User: One serine stands out on this target, an anti-sigma factor antagonist from Planosporangium. It sits at the start of a helix, right after an acidic loop residue, and in this protein family it is typically the one that gets phosphorylated. I have a 64-residue, three-helix minibinder posed over it.
Target sequence: MGDALVTSQRLDDGTAIIDVRGELDVTTVNGFRALLIDTITRQQPARVVVDMGRVTFMDSTGIGALVVGYNTARDIGAEFVVRNPSPFVLRQLHITGLSDVFGLPVPANGVGGQLTAPTGRPSTSPAGNPRAAG
Starting binder sequence: PIEFFKKLAKKESKNLSDEQAEIAASEFYPIFDFLQKNFGISEEQFEKIFDKLVELIKEYKKQN

Folding the sequences together gives this model.
């Protein structure tokens, strides 16, 4: 099973740094998600930075926790970004179309992403795009 | 639906307890919801994305 360490630190400028180390999987993701949500809701930071430079493995549960963190930060008007993903983590975020959402570049290996560019035809929904600044 | 996401969890890891499958499903739903709202992704398209994640993870584990 995986093992992970997650800590937070608040900087003087209102940034919260979340440092994630080790393996993010079903056995460790609850602790990560809990620290993310707790940091955001209790500290009300202006910006959240998730530093993944020491993450050695991540599965799809880790992606889910990142999305929850993003939405939680967005609910309070905070910026949410990911830094230092490994190539493996970055490929996962690319495959899901989330790298741009988390402020990350497209991998230099030339992958445009499976569904990341809105090359799809979401036009069916229509409708009209609500124009929401949402 | 929860059963759809539990099915996906079992593709990624075969030996999940029911509790672990529920944990995984609860983490997969936000991904689907986000992709549906922002990119119009269907359940079928999400399943294909998820299959690619599973293949990437299997490949990573073979090398590490």
């Amino acid at each position: 099973m995986g093992d992970a360490l997650v800590t937070s630190q608040r900087l003087d400028d209102g940034t919260a740094i979340i440092d994630v180390r080790g393996e993010l999987d079903v056995t460790t993701v609850n602790g990560f998600r809990a620290l993310l949500i707790d940091t955001i809701t209790r500290q009300q930071p202006a910006r959240v930075v998730v530093d993944m430079g020491r993450v050695t493995f991540m599965d799809s549960t880790g992606i889910g926790a990142l999305v929850v963190g993003y939405n939680t930060a967005r609910d309070i008007g905070a910026e949410f970004v990911v830094r230092n993903p490994s190539p493996f983590v970055l490929r996962q975020l690319h495959i899901t179309g989330l790298s741009d959402v988390f402020g990350l570049p497209v991998p230099a290996n030339g992958v445009g992403g499976q569904l990341t560019a809105p090359t799809g035809r979401p036009s069916t929904s229509p409708a009209g795009n609500p124009r929401a600044a949402g | 639906p929860i059963e759809f996401f539990k099915k996906l969890a079992k593709k990624e890891s075969k030996n999940l307890s029911d509790e672990q499958a529920e944990i995984a499903a609860s983490e997969f739903y936000p991904i689907f919801d986000f992709l549906q709202k922002n990119f119009g992704i269907s359940e079928e398209q999400f399943e294909k994305i998820f299959d690619k994640l599973v293949e990437l993870i299997k490949e990573y584990k073979k090398q590490n």
How should I read what you say about changes to it?

Expert: Treat the poses and the effects on binding alike as a structure prediction model's reasonable guesses; none of it is measured. The serine is the target's Ser60. In the starting pose, the binder's Glu12, on helix 1, hydrogen-bonds to its side chain and backbone, although the target's Asp59, also negative, is close by. Binder helix 2 covers target residues such as Val26, Arg33 and Val67, and helix 3 covers Phe57, Phe88 and Ile95.

User: Can you tell me whether predicted binding gets worse or better with the E12K/F34I mutant? Glu12 holds Ser60, and Phe34, on helix 2, packs against the target's Val67, Tyr70, Leu98 and Val101.

Expert: Worse, most likely, and by a wide margin, so the working design stays as it is. Lys12 has no lasting contact with the target, and Ile34 keeps only Val67. The likely reason is this shared loss of contact, though the two mutations can't be separated.

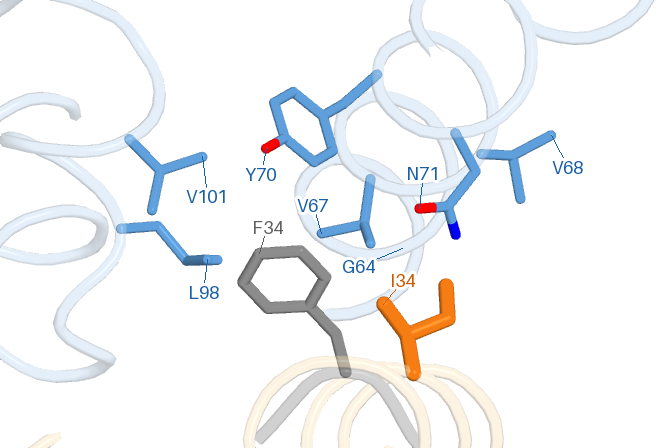
F34I in close-up, with the old side chain gray, the new one orange, and target residues including Val67, Tyr70, Leu98 and Val101 blue. These views use one predicted model apiece and draw its polar contacts as dashes; the text goes by what most predictions agree on, which may be fewer bonds.

User: Label the E12R/I49L/I57L mutant as gain, loss or neutral for predicted binding. Glu12 bonds to Ser60. On helix 3, Ile49 packs on the target's Ile95 and Thr96, and Ile57 on Phe57, Asp59 and Phe88.

Expert: Loss, and a large one by prediction; the working design is unchanged. Arg12 finds no stable partner, Leu49 keeps only Ile95, and Leu57 keeps only Phe57. Giving up the Ser60 bonds probably hurts, but the thinner helix 3 contacts may matter as much.

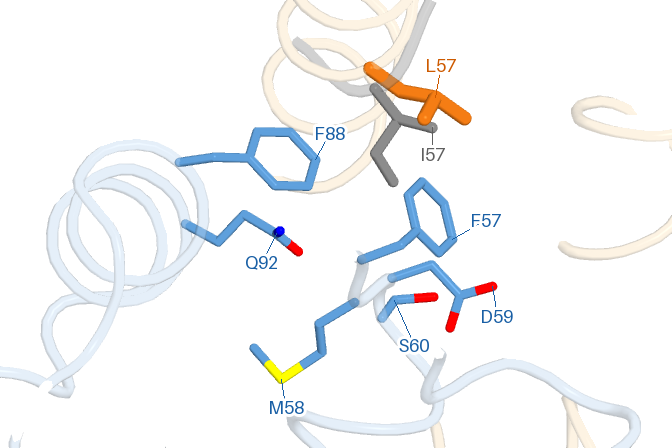
I57L beside the target's Phe57, Asp59, Ser60 and Phe88.

User: Is predicted binding lower or higher after F34Y/Q45N/Y60F? Phe34 sits among Val67, Tyr70, Leu98 and Val101. Gln45, on helix 3, touches nothing on the target. Tyr60, near the end of that helix, packs on Phe57 and Phe88 and bonds to the backbone of Thr56.

Expert: Neither; it is predicted to be essentially the same, and the mutant isn't adopted. Tyr34 keeps all but Val67, Asn45 still touches nothing, and Phe60 keeps both phenylalanines while losing the Thr56 bond. Both contact positions remain aromatic, which may be why little changes.

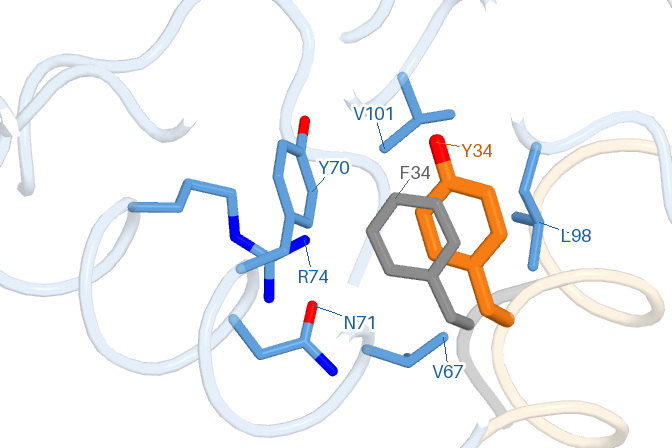
F34Y among the target's Val67, Tyr70, Leu98 and Val101.

User: Does F50W/L53Q/L56Y weaken or strengthen predicted binding? All three are on helix 3. Phe50 packs on Ser60, Leu53 on Ile63, Gln92, Ile95 and Thr96, and Leu56 on Phe88, Arg91, Gln92 and Ile95.

Expert: Neither; the prediction holds steady, and the working design stays. Trp50 still covers Ser60, and Tyr56 keeps all four of its neighbors. Gln53 gives up most of its packing but hydrogen-bonds to Ser60 and Gln92, which may balance the loss.

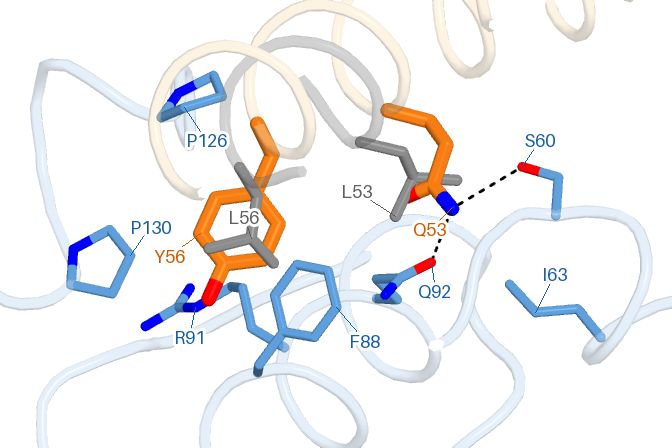
L53Q and L56Y near the target's Ser60, Ile63, Phe88, Arg91 and Gln92.

User: Does the I49W/L53K/K61L mutant come out better or worse? Ile49 packs on Ile95 and Thr96, Leu53 on Ile63, Gln92, Ile95 and Thr96, and Lys61, near the end of helix 3, on Phe57.

Expert: Worse, most likely, so it is set aside. Trp49 adds Leu115 to its old contacts, and Leu61 still covers Phe57. Lys53 bonds to Ser60 and Gln92 and packs on Ser60, Ile63 and Thr96. The contacts alone don't explain the predicted drop; a charged lysine beside greasy Ile63 is one possible cost.

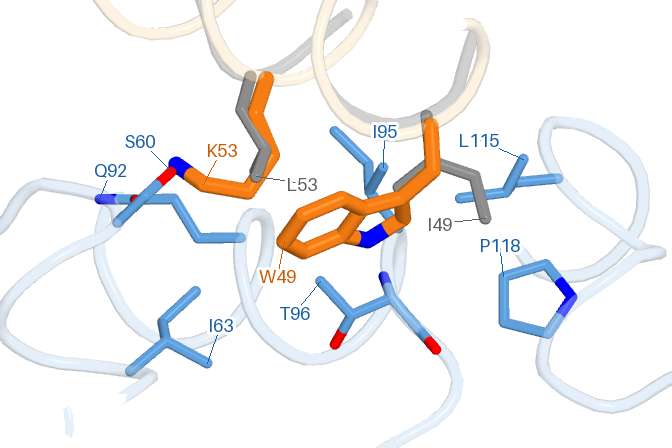
I49W and L53K near the target's Ser60, Ile63, Gln92, Ile95, Thr96 and Leu115.

User: Gain, loss or neutral for S26A/F50Y? Ser26, on helix 2, makes no steady contact with the target, and Phe50 packs on Ser60.

Expert: Loss, by prediction, and the working design stands. Ala26 still touches nothing, and Tyr50 still packs on Ser60. Glu12 loses its packing on Ser60, while Pro30 picks up Val67. Those small shifts don't account for the result.

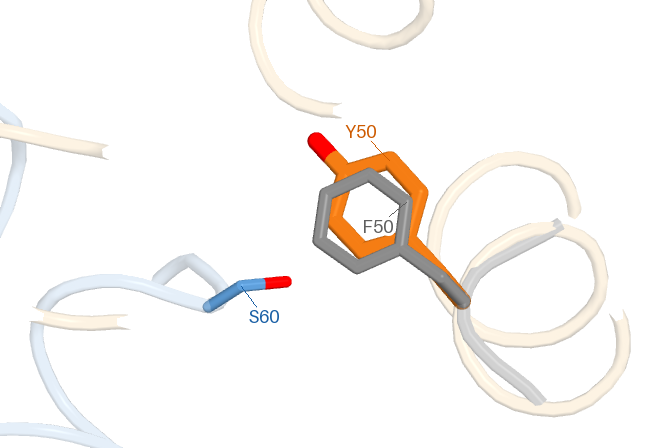
F50Y against the target's Ser60.

User: Is predicted binding higher or lower after S26D/K58H? Neither Ser26 nor Lys58, on helix 3, has a steady contact with the target.

Expert: Higher, by prediction, so both mutations join the working design. Neither new residue makes a steady contact here either, though Ile57 now also reaches Gln92. Asp26 may help through charge attraction to the target's Arg33, but the share owed to His58 is unknown.

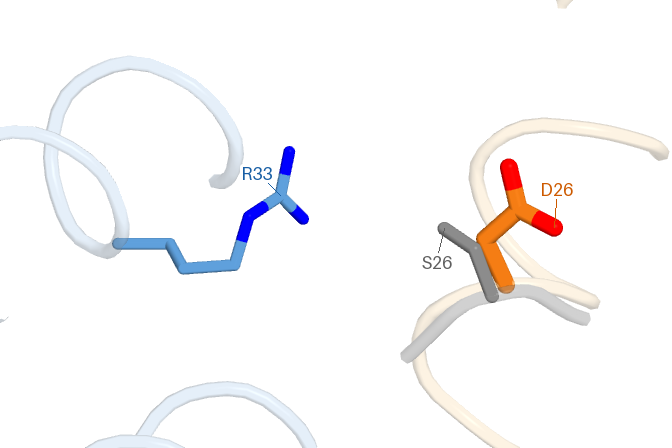
S26D and the target's Arg33.

User: Does A24V/I57V strengthen or weaken predicted binding? Ala24, on helix 2, only grazes Val26 and Thr61, while Ile57 packs on Phe57, Asp59, Phe88 and Gln92.

Expert: It weakens binding sharply, according to the model, and is not kept. Val24 packs properly on Val26 and Thr61, but Val57 loses Phe88 and Gln92, and Phe28 loses Thr61. The shorter side chain at 57 probably covers too little, though Val24 could share the blame.

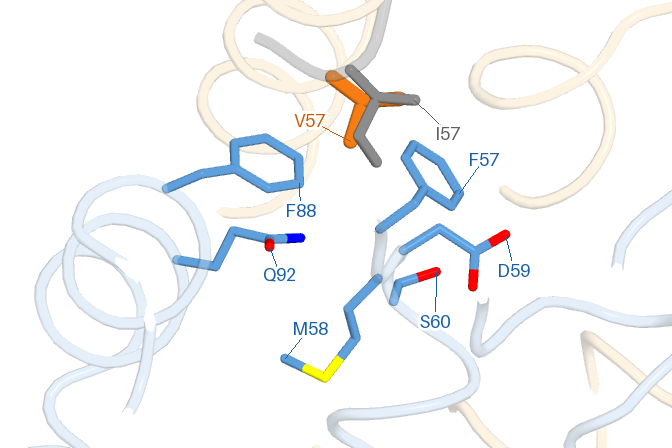
I57V beside the target's Phe57, Asp59, Ser60, Phe88 and Gln92.

User: Better or worse with E27W/I31V/F34I, all on helix 2? Glu27 forms a salt bridge with Arg33, bonds to the backbone of Ala65, and packs on Val29, Arg33 and Thr61. Ile31 packs on Ile63 and Gly64, and Phe34 on Val67, Tyr70, Leu98 and Val101.

Expert: Worse, most likely, and by a lot; the working design is retained. Trp27 spreads over Val29, Arg33, Thr61, Gly64, Ala65 and Val68 but has neither polar link. Val31 loses Gly64 and Ile34 loses Val101. The two trimmed side chains may leave the surface less well filled, whatever the tryptophan adds.

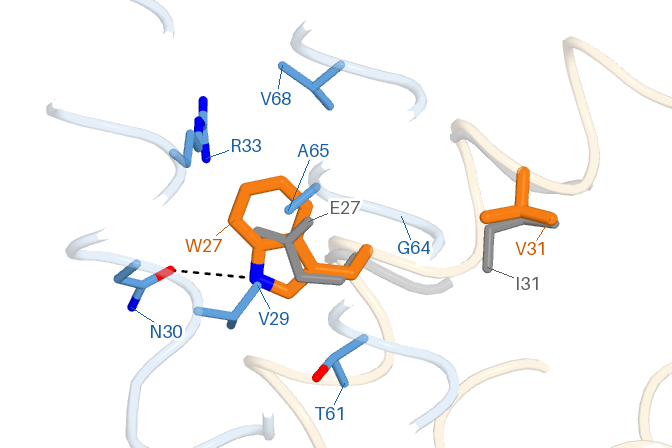
E27W and I31V near the target's Val29, Arg33, Thr61, Gly64, Ala65 and Val68.

User: How would you label E12D/L35A/Y60F: gain, loss or neutral? Glu12 bonds to Ser60, Leu35 on helix 2 brushes Thr96 and Leu98, and Tyr60 packs on Phe57 and Phe88 and bonds to the backbone of Thr56.

Expert: A large loss, by prediction, so nothing carries forward. Asp12 stays near Asp59 but no longer bonds to Ser60. Ala35 touches Leu115 instead, and Phe60 keeps its ring contacts without the Thr56 bond. The shorter acid at 12 seems to keep the charge clash and lose the reward, though Ala35 may also cost something.

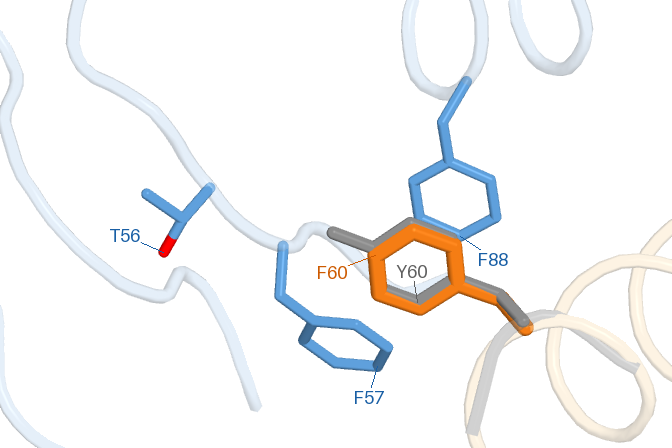
Y60F with the target's Thr56, Phe57 and Phe88.

User: Is predicted binding lower or higher after A24L/F39V/L56Q? Ala24 grazes Val26 and Thr61, Phe39 at the far end of helix 2 has no steady contact, and Leu56 packs on Phe88, Arg91, Gln92 and Ile95.

Expert: Much lower, by prediction, and the working design is untouched. Leu24 packs on Val26 and Thr61, and Val39 touches nothing. Gln56 bonds to the backbone of Phe88 but loses Gln92. Nearby, Glu27 loses Val29 and Phe28 loses Thr61, so extra bulk at 24 may be disturbing helix 2.

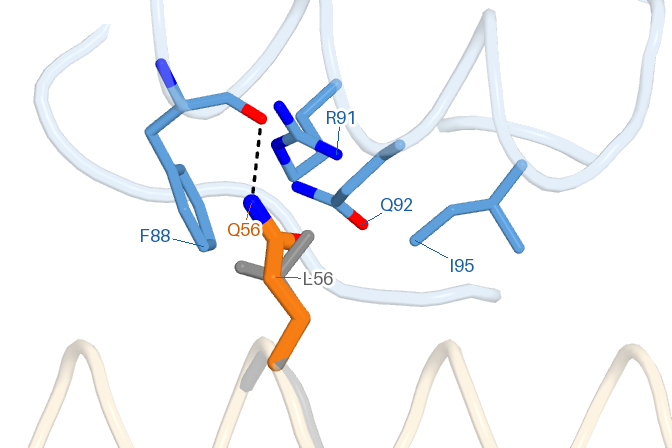
L56Q near the target's Phe88, Arg91, Gln92 and Ile95.

User: Does F28L/L53M weaken or strengthen predicted binding? Phe28, on helix 2, packs on Ser60 and Thr61, and Leu53 on Ile63, Gln92, Ile95 and Thr96.

Expert: Neither; it is predicted to stay level, and the mutant isn't adopted. Leu28 keeps Ser60 but not Thr61. Met53 exchanges Gln92 for Ser60 and keeps the rest. Both replacements are still greasy, which probably limits the change.

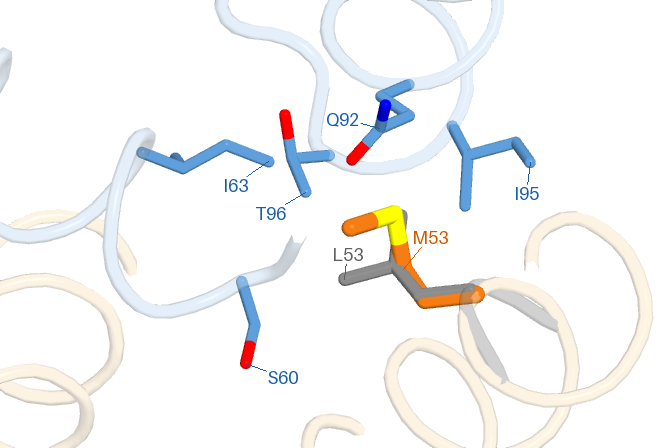
L53M among the target's Ser60, Ile63, Gln92, Ile95 and Thr96.

User: What about E12Q/F39I, better or worse? Glu12 bonds to Ser60 with Asp59 close by, and Phe39 has no steady contact.

Expert: Worse, most likely, so Glu12 and Phe39 stay. That is surprising on contacts alone: Gln12 bonds to Asp59 as well as to Ser60's side chain and backbone, without the like charge, and Ile39 gains Leu115. The contacts don't explain the predicted drop.

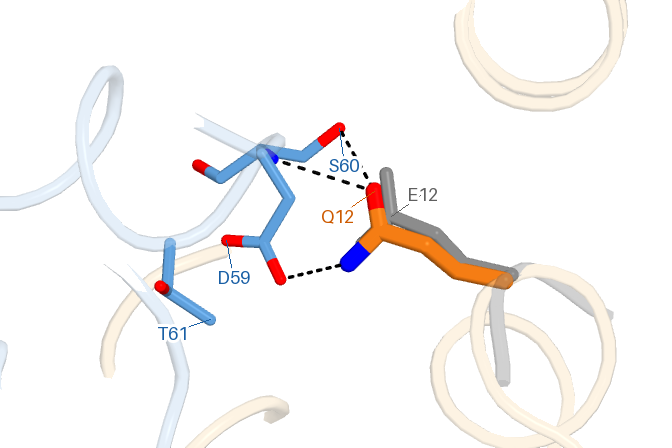
E12Q beside the target's Asp59, Ser60 and Thr61.

User: Label F28D/F34L/I57M as gain, loss or neutral. Phe28 packs on Ser60 and Thr61, Phe34 on Val67, Tyr70, Leu98 and Val101, and Ile57 on Phe57, Asp59, Phe88 and Gln92.

Expert: Loss, by prediction; the mutant is dropped. Asp28 replaces its packing with a hydrogen bond to Ser60, Leu34 loses Val101, and Met57 loses Gln92. Leucine lacks the broad ring that filled the site at 34, a plausible cost, but any of the three could be responsible.

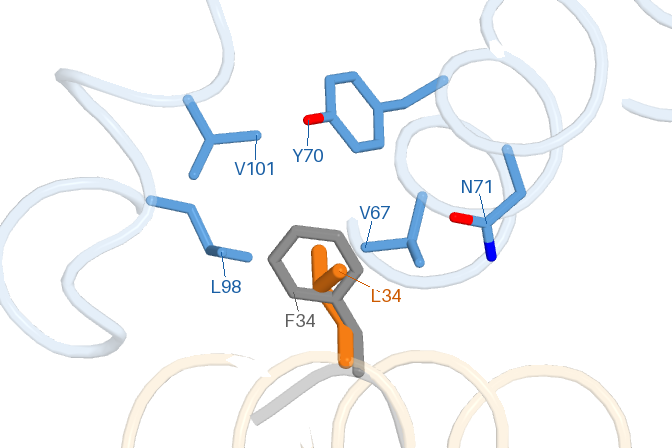
F34L among the target's Val67, Tyr70, Leu98 and Val101.

User: Is predicted binding higher or lower after E12F/I57Y? Glu12 bonds to Ser60, and Ile57 packs on Phe57, Asp59, Phe88 and Gln92.

Expert: Much lower, by prediction, and the working design remains. Phe12 has no steady contact. Tyr57 bonds to Gln92 and to the backbone of Ser60, but loses Phe57. Glu27 also loses its packing on Arg33 and its bond to Ala65. Phenylalanine can't replace glutamate's hydrogen bonds, which may be part of the cost.

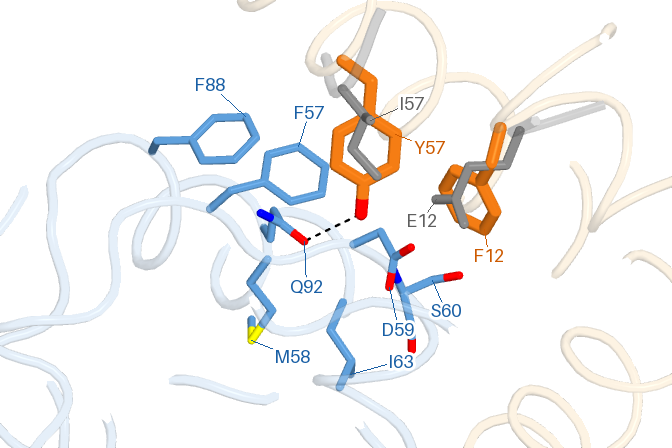
E12F and I57Y near the target's Phe57, Asp59, Ser60, Phe88 and Gln92.

User: Does A24G/E27Y/F28Y strengthen or weaken predicted binding? Ala24 grazes Val26 and Thr61, Glu27 pairs with Arg33 and bonds to Ala65's backbone, and Phe28 packs on Ser60 and Thr61.

Expert: Neither; the prediction is steady, so the working design doesn't change. Gly24 still grazes the same residues, and Tyr28 keeps both of its contacts. Tyr27 bonds to Asn30 and to the backbone of Val29 and packs more widely, perhaps making up for the lost salt bridge.

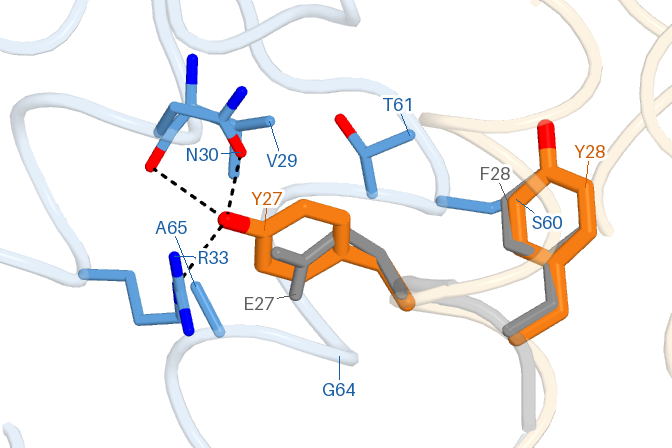
E27Y and F28Y near the target's Val29, Asn30, Arg33, Ser60, Thr61 and Ala65.

User: Does E27H/F28Y/K52E look better or worse? Glu27 and Phe28 have the contacts just described, and Lys52, on helix 3, packs on Ile95.

Expert: Better, most likely, and all three mutations enter the working design. His27 packs on Val29, Arg33, Thr61 and Ala65 without the salt bridge, and Tyr28 keeps Ser60 and Thr61. Glu52 still packs on Ile95 and gains a salt bridge with the target's Arg91. That charge pairing is a likely contributor, though the three aren't separated.

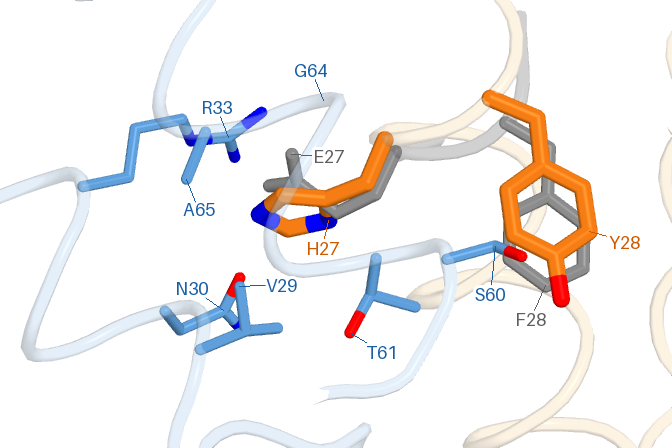
E27H and F28Y near the target's Val29, Arg33, Ser60, Thr61 and Ala65.

User: Gain, loss or neutral for E12Y/I31V? Glu12 still bonds to Ser60's side chain and backbone, and Ile31 packs on Ile63 and Gly64.

Expert: Loss, by prediction, so both original residues stay. Tyr12 makes no steady contact, Val31 keeps Ile63 but not Gly64, and Tyr28 loses Thr61. The missing Ser60 bonds are a reasonable suspect, with the smaller Val31 another.

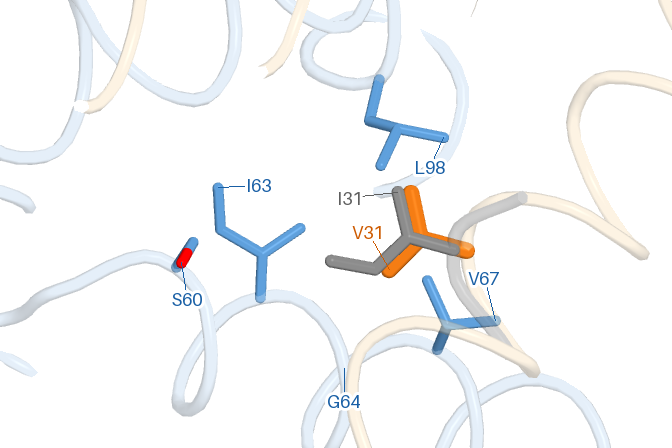
I31V near the target's Ile63, Gly64, Val67 and Leu98.

User: Is predicted binding lower or higher after P30I/K37L? Pro30, on helix 2, packs on Val68, and Lys37, farther along, has no steady contact.

Expert: Lower, by prediction, and the mutant isn't kept. Ile30 adds Gly64 and Val67 to Val68, and Leu37 reaches Pro130. Against that, Tyr28 loses Thr61 and Phe50 loses Ser60. With contacts both gained and lost, they don't settle why the prediction falls.

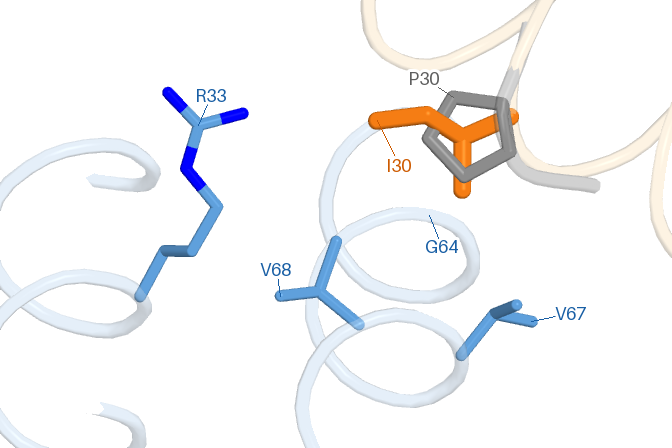
P30I near the target's Gly64, Val67 and Val68.

User: Which sequence is best overall, then?

Expert: The working design that took in S26D/K58H and then E27H/F28Y/K52E. Its binding is predicted to be far better than the starting binder's, and in its modelled pose Asp26 now forms a salt bridge with Arg33.
Final binder sequence: PIEFFKKLAKKESKNLSDEQAEIAADHYYPIFDFLQKNFGISEEQFEKIFDELVELIHEYKKQN

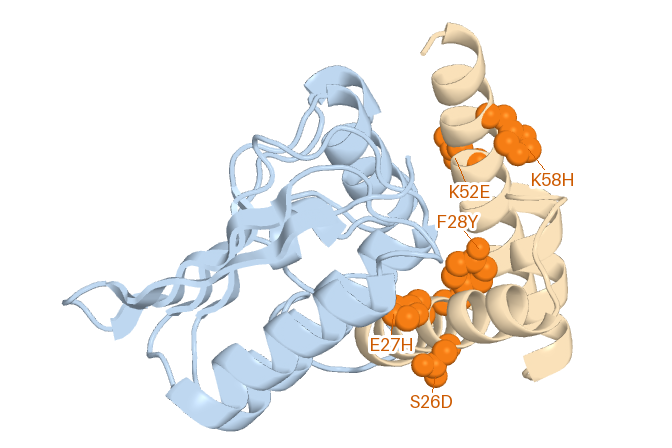
The whole final complex, target pale blue and binder pale orange, with the side chains that differ from the start as orange spheres.

User: So what does this target want from a binder?

Expert: The predictions favor a greasy core with well-placed charges around it.

At 34, they favor an aromatic ring against Val67, Tyr70, Leu98 and Val101: tyrosine holds level, while every mutant with isoleucine or leucine there falls. At 57, keep isoleucine against Phe57 and Phe88; leucine, valine, methionine and tyrosine all appear in losing mutants. Ile31 is also best left alone, since both mutants with valine there lose. Position 53 is more forgiving: glutamine and methionine hold level, but lysine comes with a loss. At 56, leucine or tyrosine looks safer than glutamine.

Glu12 is worth keeping for its Ser60 bonds despite nearby Asp59. All six replacements tried there come with losses, though always alongside other mutations, and glutamine's loss is unexplained.

For charge, the predictions favor acids facing the target's arginines: Asp26 toward Arg33 and Glu52 toward Arg91. Position 27 doesn't need its original acid; histidine is in a winning mutant and tyrosine in a level one, while tryptophan is in a losing one. At 28, tyrosine fits well beside Ser60 and Thr61.

Avoid bulk at 24, where valine and leucine both accompany large losses but glycine does not. Be wary, too, of counting contacts: several mutants gain some and are still predicted to bind less well. Since most mutations were tried in groups, these are leanings, not settled rules.